Client: How does a small binder hold a surface where oily leucines and methionines sit beside charged side chains? Mine is a 72-residue minibinder, and the target is a DUF2442 domain-containing protein from Alphaproteobacteria.

The target sequence is: MIDVVKVLWVQPAGARRLRVRFSNGREGICDLSEMIGRDTPMLAPLADPGFFARAFVQMGTIAWPNGFDIDAIALHDEMLDAGRLEPALGGT

The starting binder is: SVEALIEEVEDTLEAFKKDMGVAGALRKMVEELQKPEPSHPELRRLVARLRGLEVTSEQELSVIRSVAAFAN

Computed backbone of the complex, before any changes:
């Protein structure tokens, strides 16, 4: 099990994509289309590109103005499993 | 008991650790419940978040009921 990871930095990278950097030095682009496609009351605002782009870092998570946030460990592990993260330290 | 509630939320977090929205709420619930004086308003906000995600499994719904009862 890796140590607790935190999001250090987030940047919009497309309609439903974010560039994310983690505290362990890994970085990549996540695609949140599947999550947003659930179309629940909490997630529905994220389908709007302007609102989605308002993501910000809050206490090591990625948060949105409606009070939703996503777990940094879960995001990191999904991105790692999907091959979306560059290697930590010494990555070329 | 609070210890039993923490165990229920932790078990549910392990089961849903790949669902980044649900896992986020559950992890914050565990963290809050582990405080000497857990904030009932914060726990109620976390319950509302899970309701807004429209979780469907009995394990998730049980957490909602148990945490809501604790924070009521």
């Amino acid at each position: 099990m890796i140590d607790v990871v935190k999001v250090l930095w987030v940047q919009p990278a497309g309609a439903r994509r974010l560039r994310v950097r983690f505290s362990n030095g890994r970085e990549g682009i996540c695609d949140l289309s599947e999550m947003i496609g659930r179309d629940t009351p909490m997630l529905a605002p994220l389908a709007d590109p302007g609102f989605f782009a308002r993501a910000f870092v809050q206490m090591g998570t990625i948060a949105w103005p409606n009070g939703f946030d996503i777990d940094a460990i879960a995001l990191h592990d999904e991105m790692l499993d999907a091959g979306r993260l560059e290697p930590a330290l010494g990555g070329t | 008991s609070v210890e039993a509630l923490i165990e229920e939320v932790e078990d549910t977090l392990e089961a849903f650790k790949k669902d980044m929205g649900v896992a986020g709420a559950l992890r914050k619930m565990v963290e809050e419940l582990q405080k000497p004086e857990p904030s009932h308003p914060e726990l109620r906000r976390l319950v509302a978040r899970l309701r807004g995600l429209e979780v469907t499994s009995e394990q998730e719904l049980s957490v909602i009921r148990s945490v809501a009862a604790f924070a009521n």

Consultant: It has to cover the oily parts without stranding charges away from water. All structures and outcomes here are computed, not measured. At the start, binder Met20 rests against target Leu32, Met35, Ile70 and Leu75, while binder Gly52 hydrogen-bonds to the target's Thr40–Met42 loop. Salt bridges reach target Arg38, Asp69, Asp71 and Asp81. Each round mutates the parent, meaning the best binder so far, and is compared with it.

Client: The first round puts glutamate in place of Ala23, which touches target Asp71, and aspartate in place of Glu54, which lies against target Thr40 and Pro41. Is that bad news for binding?

Consultant: Yes, predicted binding suffers badly, and the starting design stays. No reliable bound structure emerges. Glu23 may repel Asp71, or the shorter Asp54 may lose packing; the pair can't be separated.

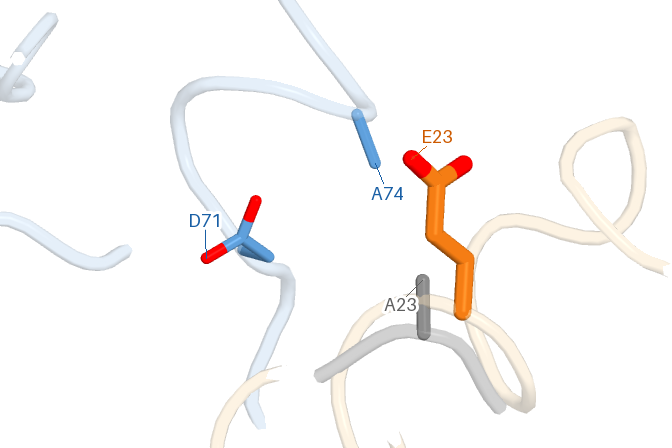
Glutamate in place of Ala23 near target Asp71 and Ala74, with the old side chain gray, the new one orange and target residues blue. Only one of the repeated predictions is pictured each time, with dashes for its possible hydrogen bonds; some don't hold up in repeat predictions, and the text doesn't count them.

Client: Next is alanine in place of Gly21, in helix 2, where it only grazes target Phe68 and Asp69. Does that damage the interface?

Consultant: No, it likely benefits binding, and this becomes the parent. Ala21 nestles against target Met35 and Phe68, and binder Arg49 gains a hydrogen bond to the backbone of target Asp69. The methyl probably fills a small oily gap and steadies the helix.

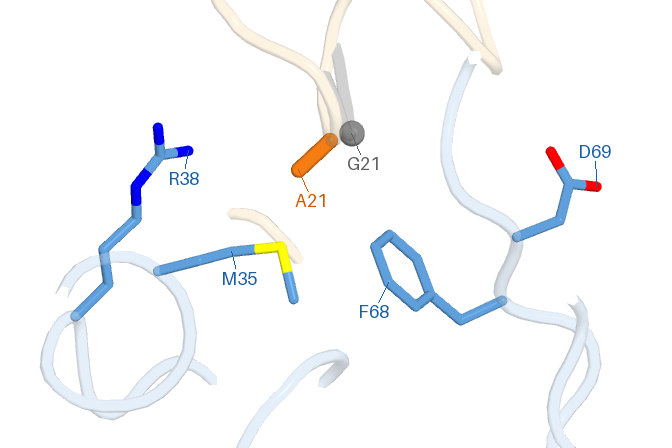
Alanine in place of Gly21, with target Met35, Arg38, Phe68 and Asp69.

Client: Loop residue Asp19 forms a salt bridge with target Arg38. If I skip isoleucine in place of Asp19, do I miss a better binder?

Consultant: No, predicted binding falls steeply, so the parent stands. The complex has no dependable arrangement, plausibly because isoleucine offers Arg38 no countercharge.

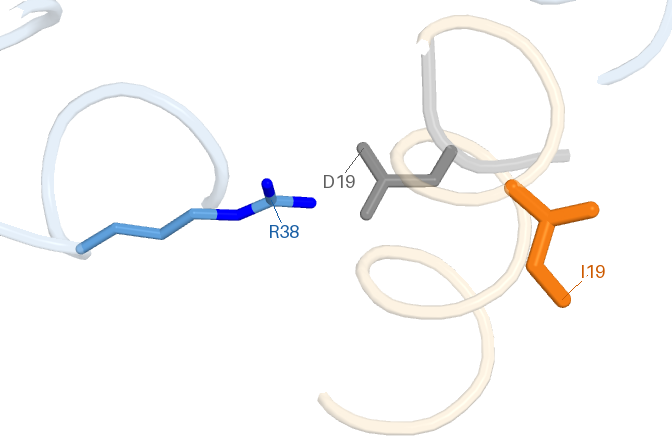
Isoleucine in place of Asp19, overlaid on the parent's pose, with target Arg38.

Client: Now glycine in place of Ala21, which touches target Met35 and Phe68, plus aspartate in place of Arg49. That helix 3 arginine leans on target Met42 and makes a salt bridge and a hydrogen bond with Asp69. Is the pair neutral?

Consultant: No, it's predicted to be very detrimental, and is discarded. Gly21 again hardly reaches the target and Asp49 keeps only Met42, though binder Leu53 picks up target Phe68. Losing the methyl and setting an acid near Asp69 could both contribute.

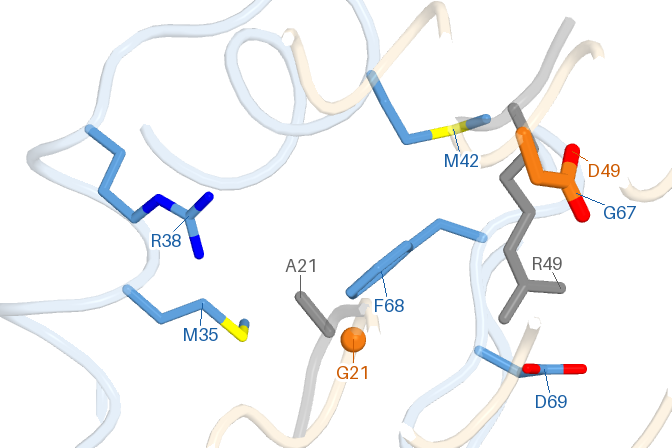
Aspartate in place of Arg49 and glycine in place of Ala21, with target Met35, Met42, Phe68 and Asp69 among the neighbors.

Client: Assume arginine in place of Ala21, beside target Met35 and Phe68, and methionine in place of Leu53, which rests on target Met42 and Leu43. Is binding predicted to drop?

Consultant: Yes, sharply, so the parent stays. No convincing complex forms. Arginine may be too large and charged for that gap, though Met53 could also be responsible.

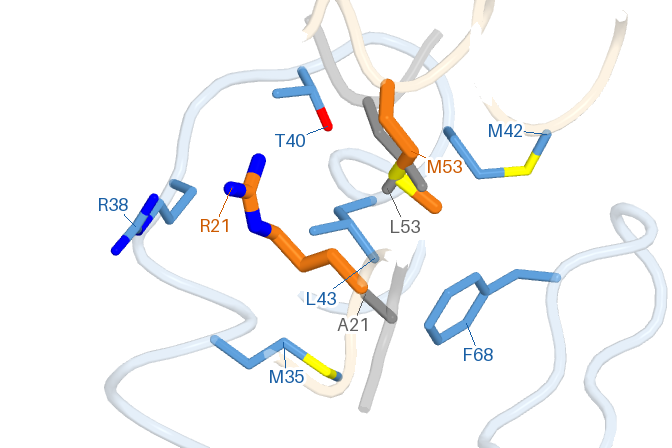
Methionine in place of Leu53 and arginine in place of Ala21, with target Met35, Met42, Leu43 and Phe68 among the neighbors.

Client: What about glycine in place of Asp19, the partner of target Arg38, with glutamine in place of Arg49, which contacts target Met42 and Asp69? Bad news?

Consultant: Yes, binding is expected to suffer greatly, and the pair is set aside. The binder's placement becomes uncertain. Each mutation removes a salt bridge partner, and this round can't divide the blame.

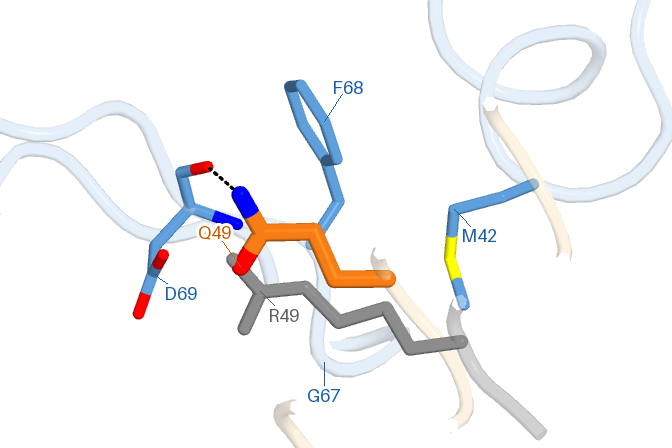
Glutamine in place of Arg49, with target Met42, Gly67, Phe68 and Asp69.

Client: Would tyrosine in place of Asp19, again facing target Arg38, harm the interface?

Consultant: Yes, binding likely suffers heavily, leaving the parent unchanged. There is no trustworthy bound structure. An aromatic ring can stack against arginine, but here it apparently can't substitute for the acid.

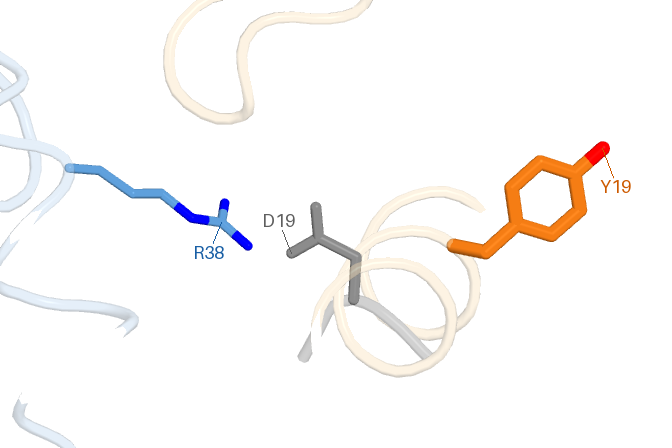
Tyrosine in place of Asp19, overlaid on the parent's pose, with target Arg38.

Client: Arg27, in helix 2, makes a salt bridge with target Asp71. I'm tempted to drop glutamate in place of Arg27 from the panel. Would I miss a better binder?

Consultant: No, drop it; predicted binding declines severely, with no settled way of docking. Reversing the charge probably turns attraction to Asp71 into repulsion.

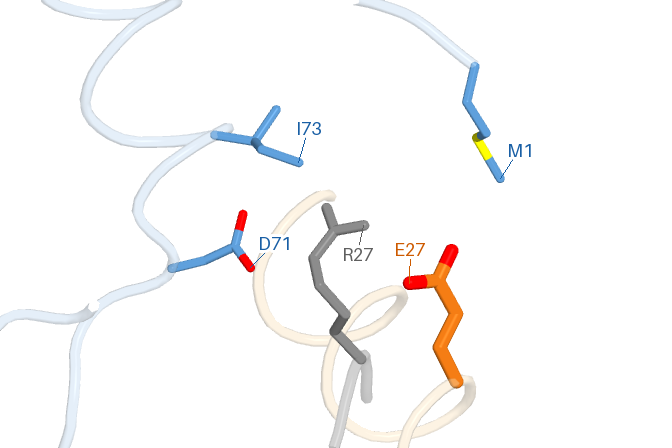
Glutamate in place of Arg27, overlaid on the parent's pose, with target Met1, Asp71 and Ile73.

Client: Take methionine in place of Ala21, against target Met35 and Phe68, with phenylalanine in place of Leu53, against target Met42 and Leu43. Is that neutral?

Consultant: No, it's far worse in the prediction, so we keep the parent. The complex can't be placed reliably. Both residues stay oily but grow, which suggests crowding at one position or both.

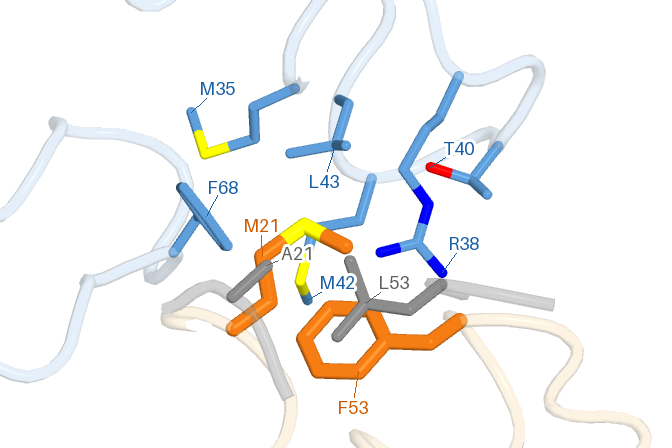
Methionine in place of Ala21 and phenylalanine in place of Leu53, with target Met35, Met42, Leu43 and Phe68 among the neighbors.

Client: Suppose arginine in place of Glu10, in helix 1 with no lasting target contact, and alanine in place of Gly24, which brushes target Asp69 and Asp71. Does predicted binding drop?

Consultant: No, it's predicted to rise, and both mutations enter the parent. Ala24 fits against target Asp69, Ile70 and Asp71, while Arg10 makes no steady contact. Binder Ala21 loses target Met35, and binder Arg49 loses its bond to the Asp69 backbone. Ala24 may improve packing and stiffen helix 2, and Arg10 may suit an acidic target from a distance, but neither is tested alone.

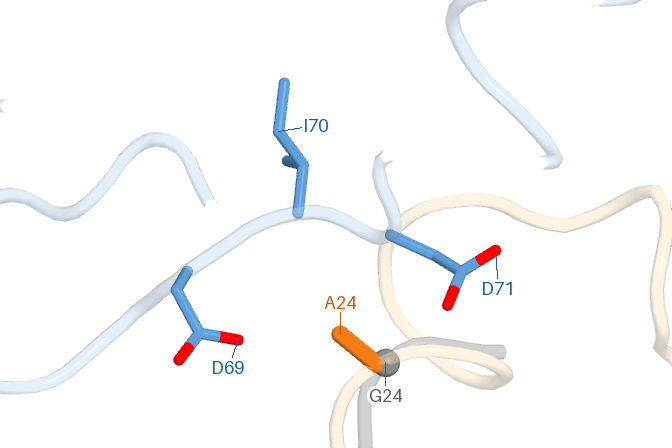
Alanine in place of Gly24, with target Asp69, Ile70 and Asp71.

Client: Arg45, in helix 3, has no consistent target contact. Is glutamate in place of Arg45 bad news?

Consultant: No, predicted binding is about the same, and Arg45 stays. Glu45 finds no steady partner either, which may explain the tolerance. Binder Arg49 loses a contact it has in this parent, with target Phe68, at no evident cost.

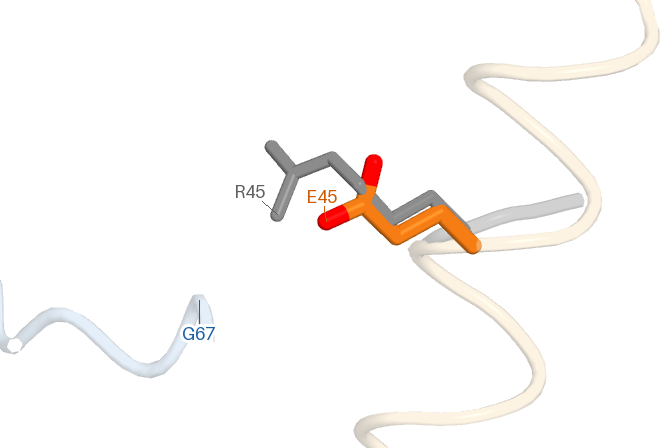
Glutamate in place of Arg45, with target Gly67.

Client: Next, glutamine in place of Ala24, which lies on target Asp69 through Asp71, and glutamate in place of Arg49. That arginine touches target Met42 and Phe68, bonds to the Gly67 backbone and pairs with Asp69. Do these damage the interface?

Consultant: Yes, binding likely suffers a great deal, and neither is kept. No credible complex results. Gln24 may not fit, and Glu49 may repel Asp69; either could suffice.

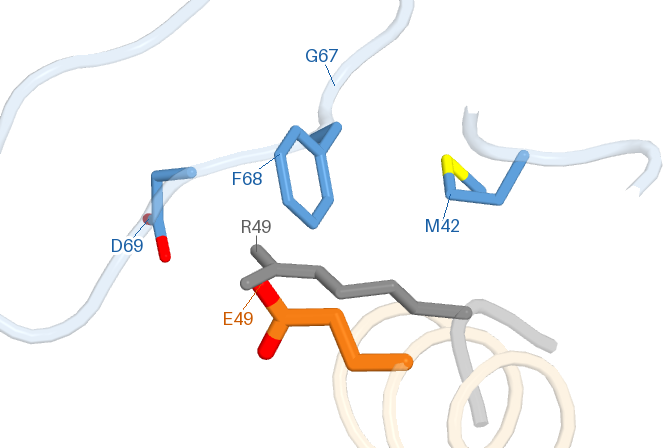
Glutamate in place of Arg49, overlaid on the parent's pose, with target Met42, Gly67, Phe68 and Asp69.

Client: Then there's glutamine in place of Arg49 alone, starting from those same contacts with target Met42, Gly67, Phe68 and Asp69. Would skipping it mean missing a better binder?

Consultant: Yes, keep it; it's predicted to bind better and becomes the parent. Gln49 retains Met42 and hydrogen-bonds to Asp69, so the salt bridge is dispensable. Perhaps a neutral donor is cheaper to shield from water, while binder Lys28 already supplies a countercharge. This points to Gly19 as the trouble in the earlier pairing, though that parent was different.

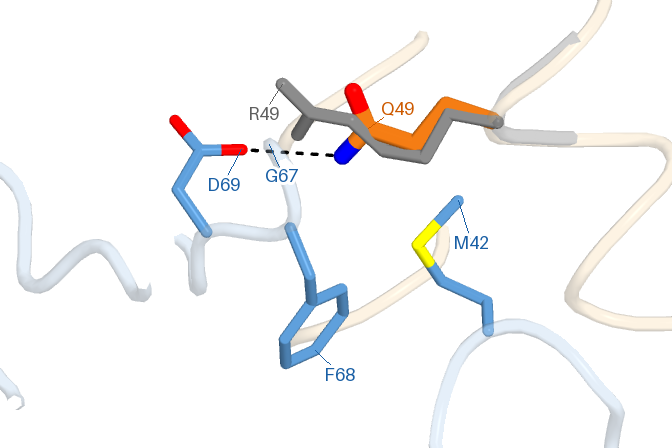
Glutamine in place of Arg49, with target Met42, Gly67, Phe68 and Asp69.

Client: Is leucine in place of Ala23, which sits against target Asp71, a neutral change?

Consultant: No, it's predicted to be strongly detrimental, so Ala23 remains. Leu23 still touches Asp71; binder Ala21 regains target Met35, while binder Met20 loses target Leu32. Those small shifts don't explain so large a loss, though extra bulk may nudge the helix or screen Asp71 from water.

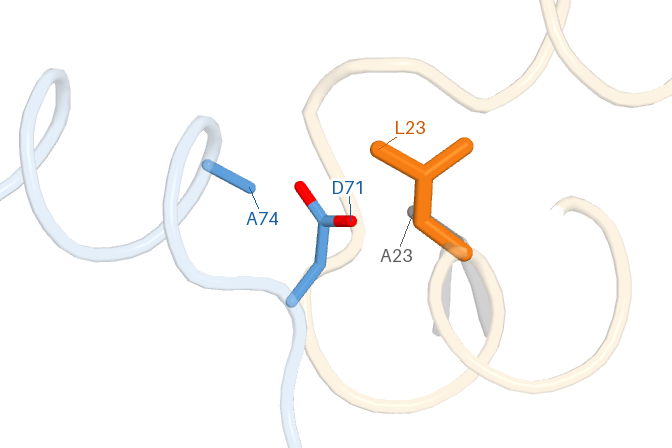
Leucine in place of Ala23, with target Asp71 and Ala74.

Client: Assume lysine in place of Asp19, the partner of target Arg38, and lysine in place of Arg45, which in this parent hydrogen-bonds to the backbone of target Gly67. Is a drop predicted?

Consultant: Yes, a large one, and the parent stands. The binder has no well-defined position. Lys19 would face a like charge, and Lys45 might lose the backbone bond.

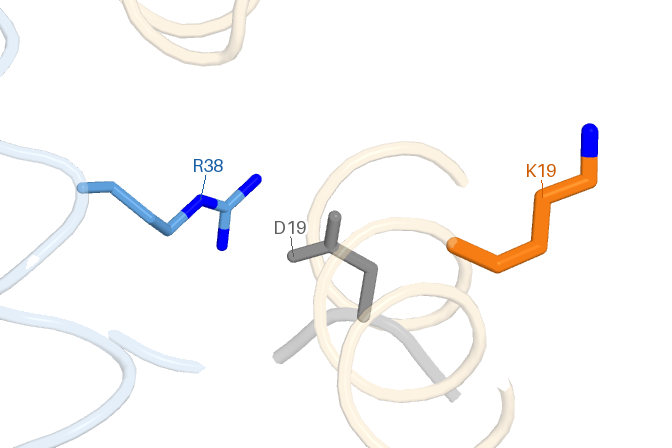
Lysine in place of Asp19, overlaid on the parent's pose, with target Arg38.

Client: And lysine in place of Asp19 by itself, opposite target Arg38? Is that bad news?

Consultant: Yes, predicted binding suffers badly, again without a reliable complex, so Asp19 stays. Lys19 is thus enough to account for the previous loss. Isoleucine, tyrosine and lysine each fare poorly here, and their shared lack of negative charge is the likely reason.

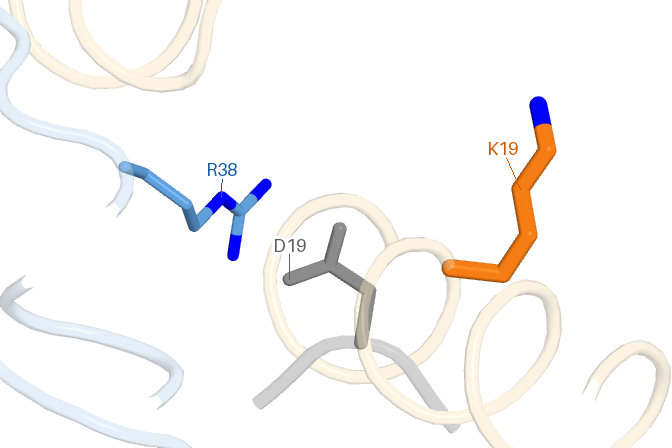
Lysine in place of Asp19 as a single mutation, overlaid on the parent's pose, with target Arg38.

Client: Ala48, in helix 3, only skims target Met42. Does isoleucine in place of Ala48 damage the interface?

Consultant: No, binding likely holds, but with no clear gain the parent stays. Ile48 scarcely reaches Met42 either, so the added bulk seems to go unused.

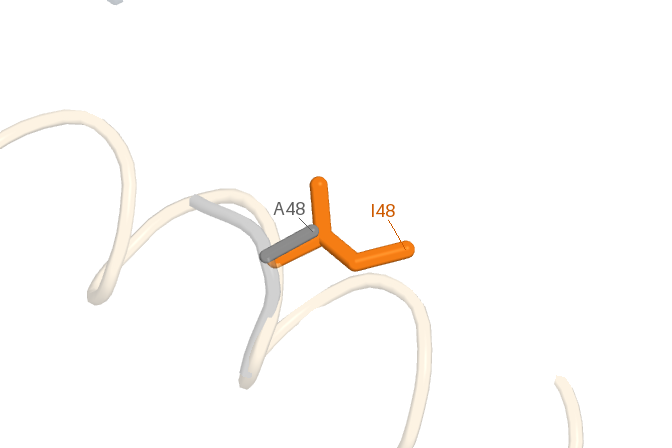
Isoleucine in place of Ala48, with no target residue close enough to draw.

Client: Which design comes out best overall?

Consultant: The one carrying Arg10, Ala21, Ala24 and Gln49. It has a confidently modelled interface and is predicted to bind far better than the start.

Its sequence is: SVEALIEEVRDTLEAFKKDMAVAAALRKMVEELQKPEPSHPELRRLVAQLRGLEVTSEQELSVIRSVAAFAN

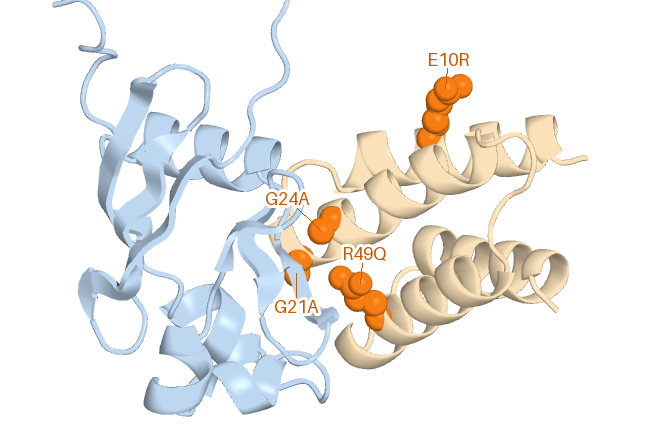
The final complex, with the target pale blue, the binder pale orange and side chains that differ from the start as orange spheres.

Client: So what does this target want from a binder?

Consultant: The predictions favor two oily anchors with matched charges around them. Binder Met20 covers target Leu32, Met35, Ile70 and Leu75 and bonds backbone to backbone with Asp71. Binder Leu53 covers target Met42 and Leu43, with Gly52 and Glu54 holding the adjoining target loop. That much rests mainly on the modelled structure, since Met20, Gly52 and Lys28 are never varied, and Leu53 and Glu54 change only in pairs.

They favor an acid at binder position 19 for target Arg38, arginine at 27 for target Asp71, and neutral glutamine at 49 for target Asp69, which also pairs with binder Lys28. Along helix 2, they favor alanine at 21, 23 and 24, where a methyl lies close against the target. Binder positions 45 and 48 tolerate the single mutations tried.

They argue against removing the acid at 19, reversing the charge at 27 or putting leucine at 23. Acids at 23 or 49 and larger side chains at 21, 24 or 53 also look unfavorable, though that evidence comes only from paired mutations.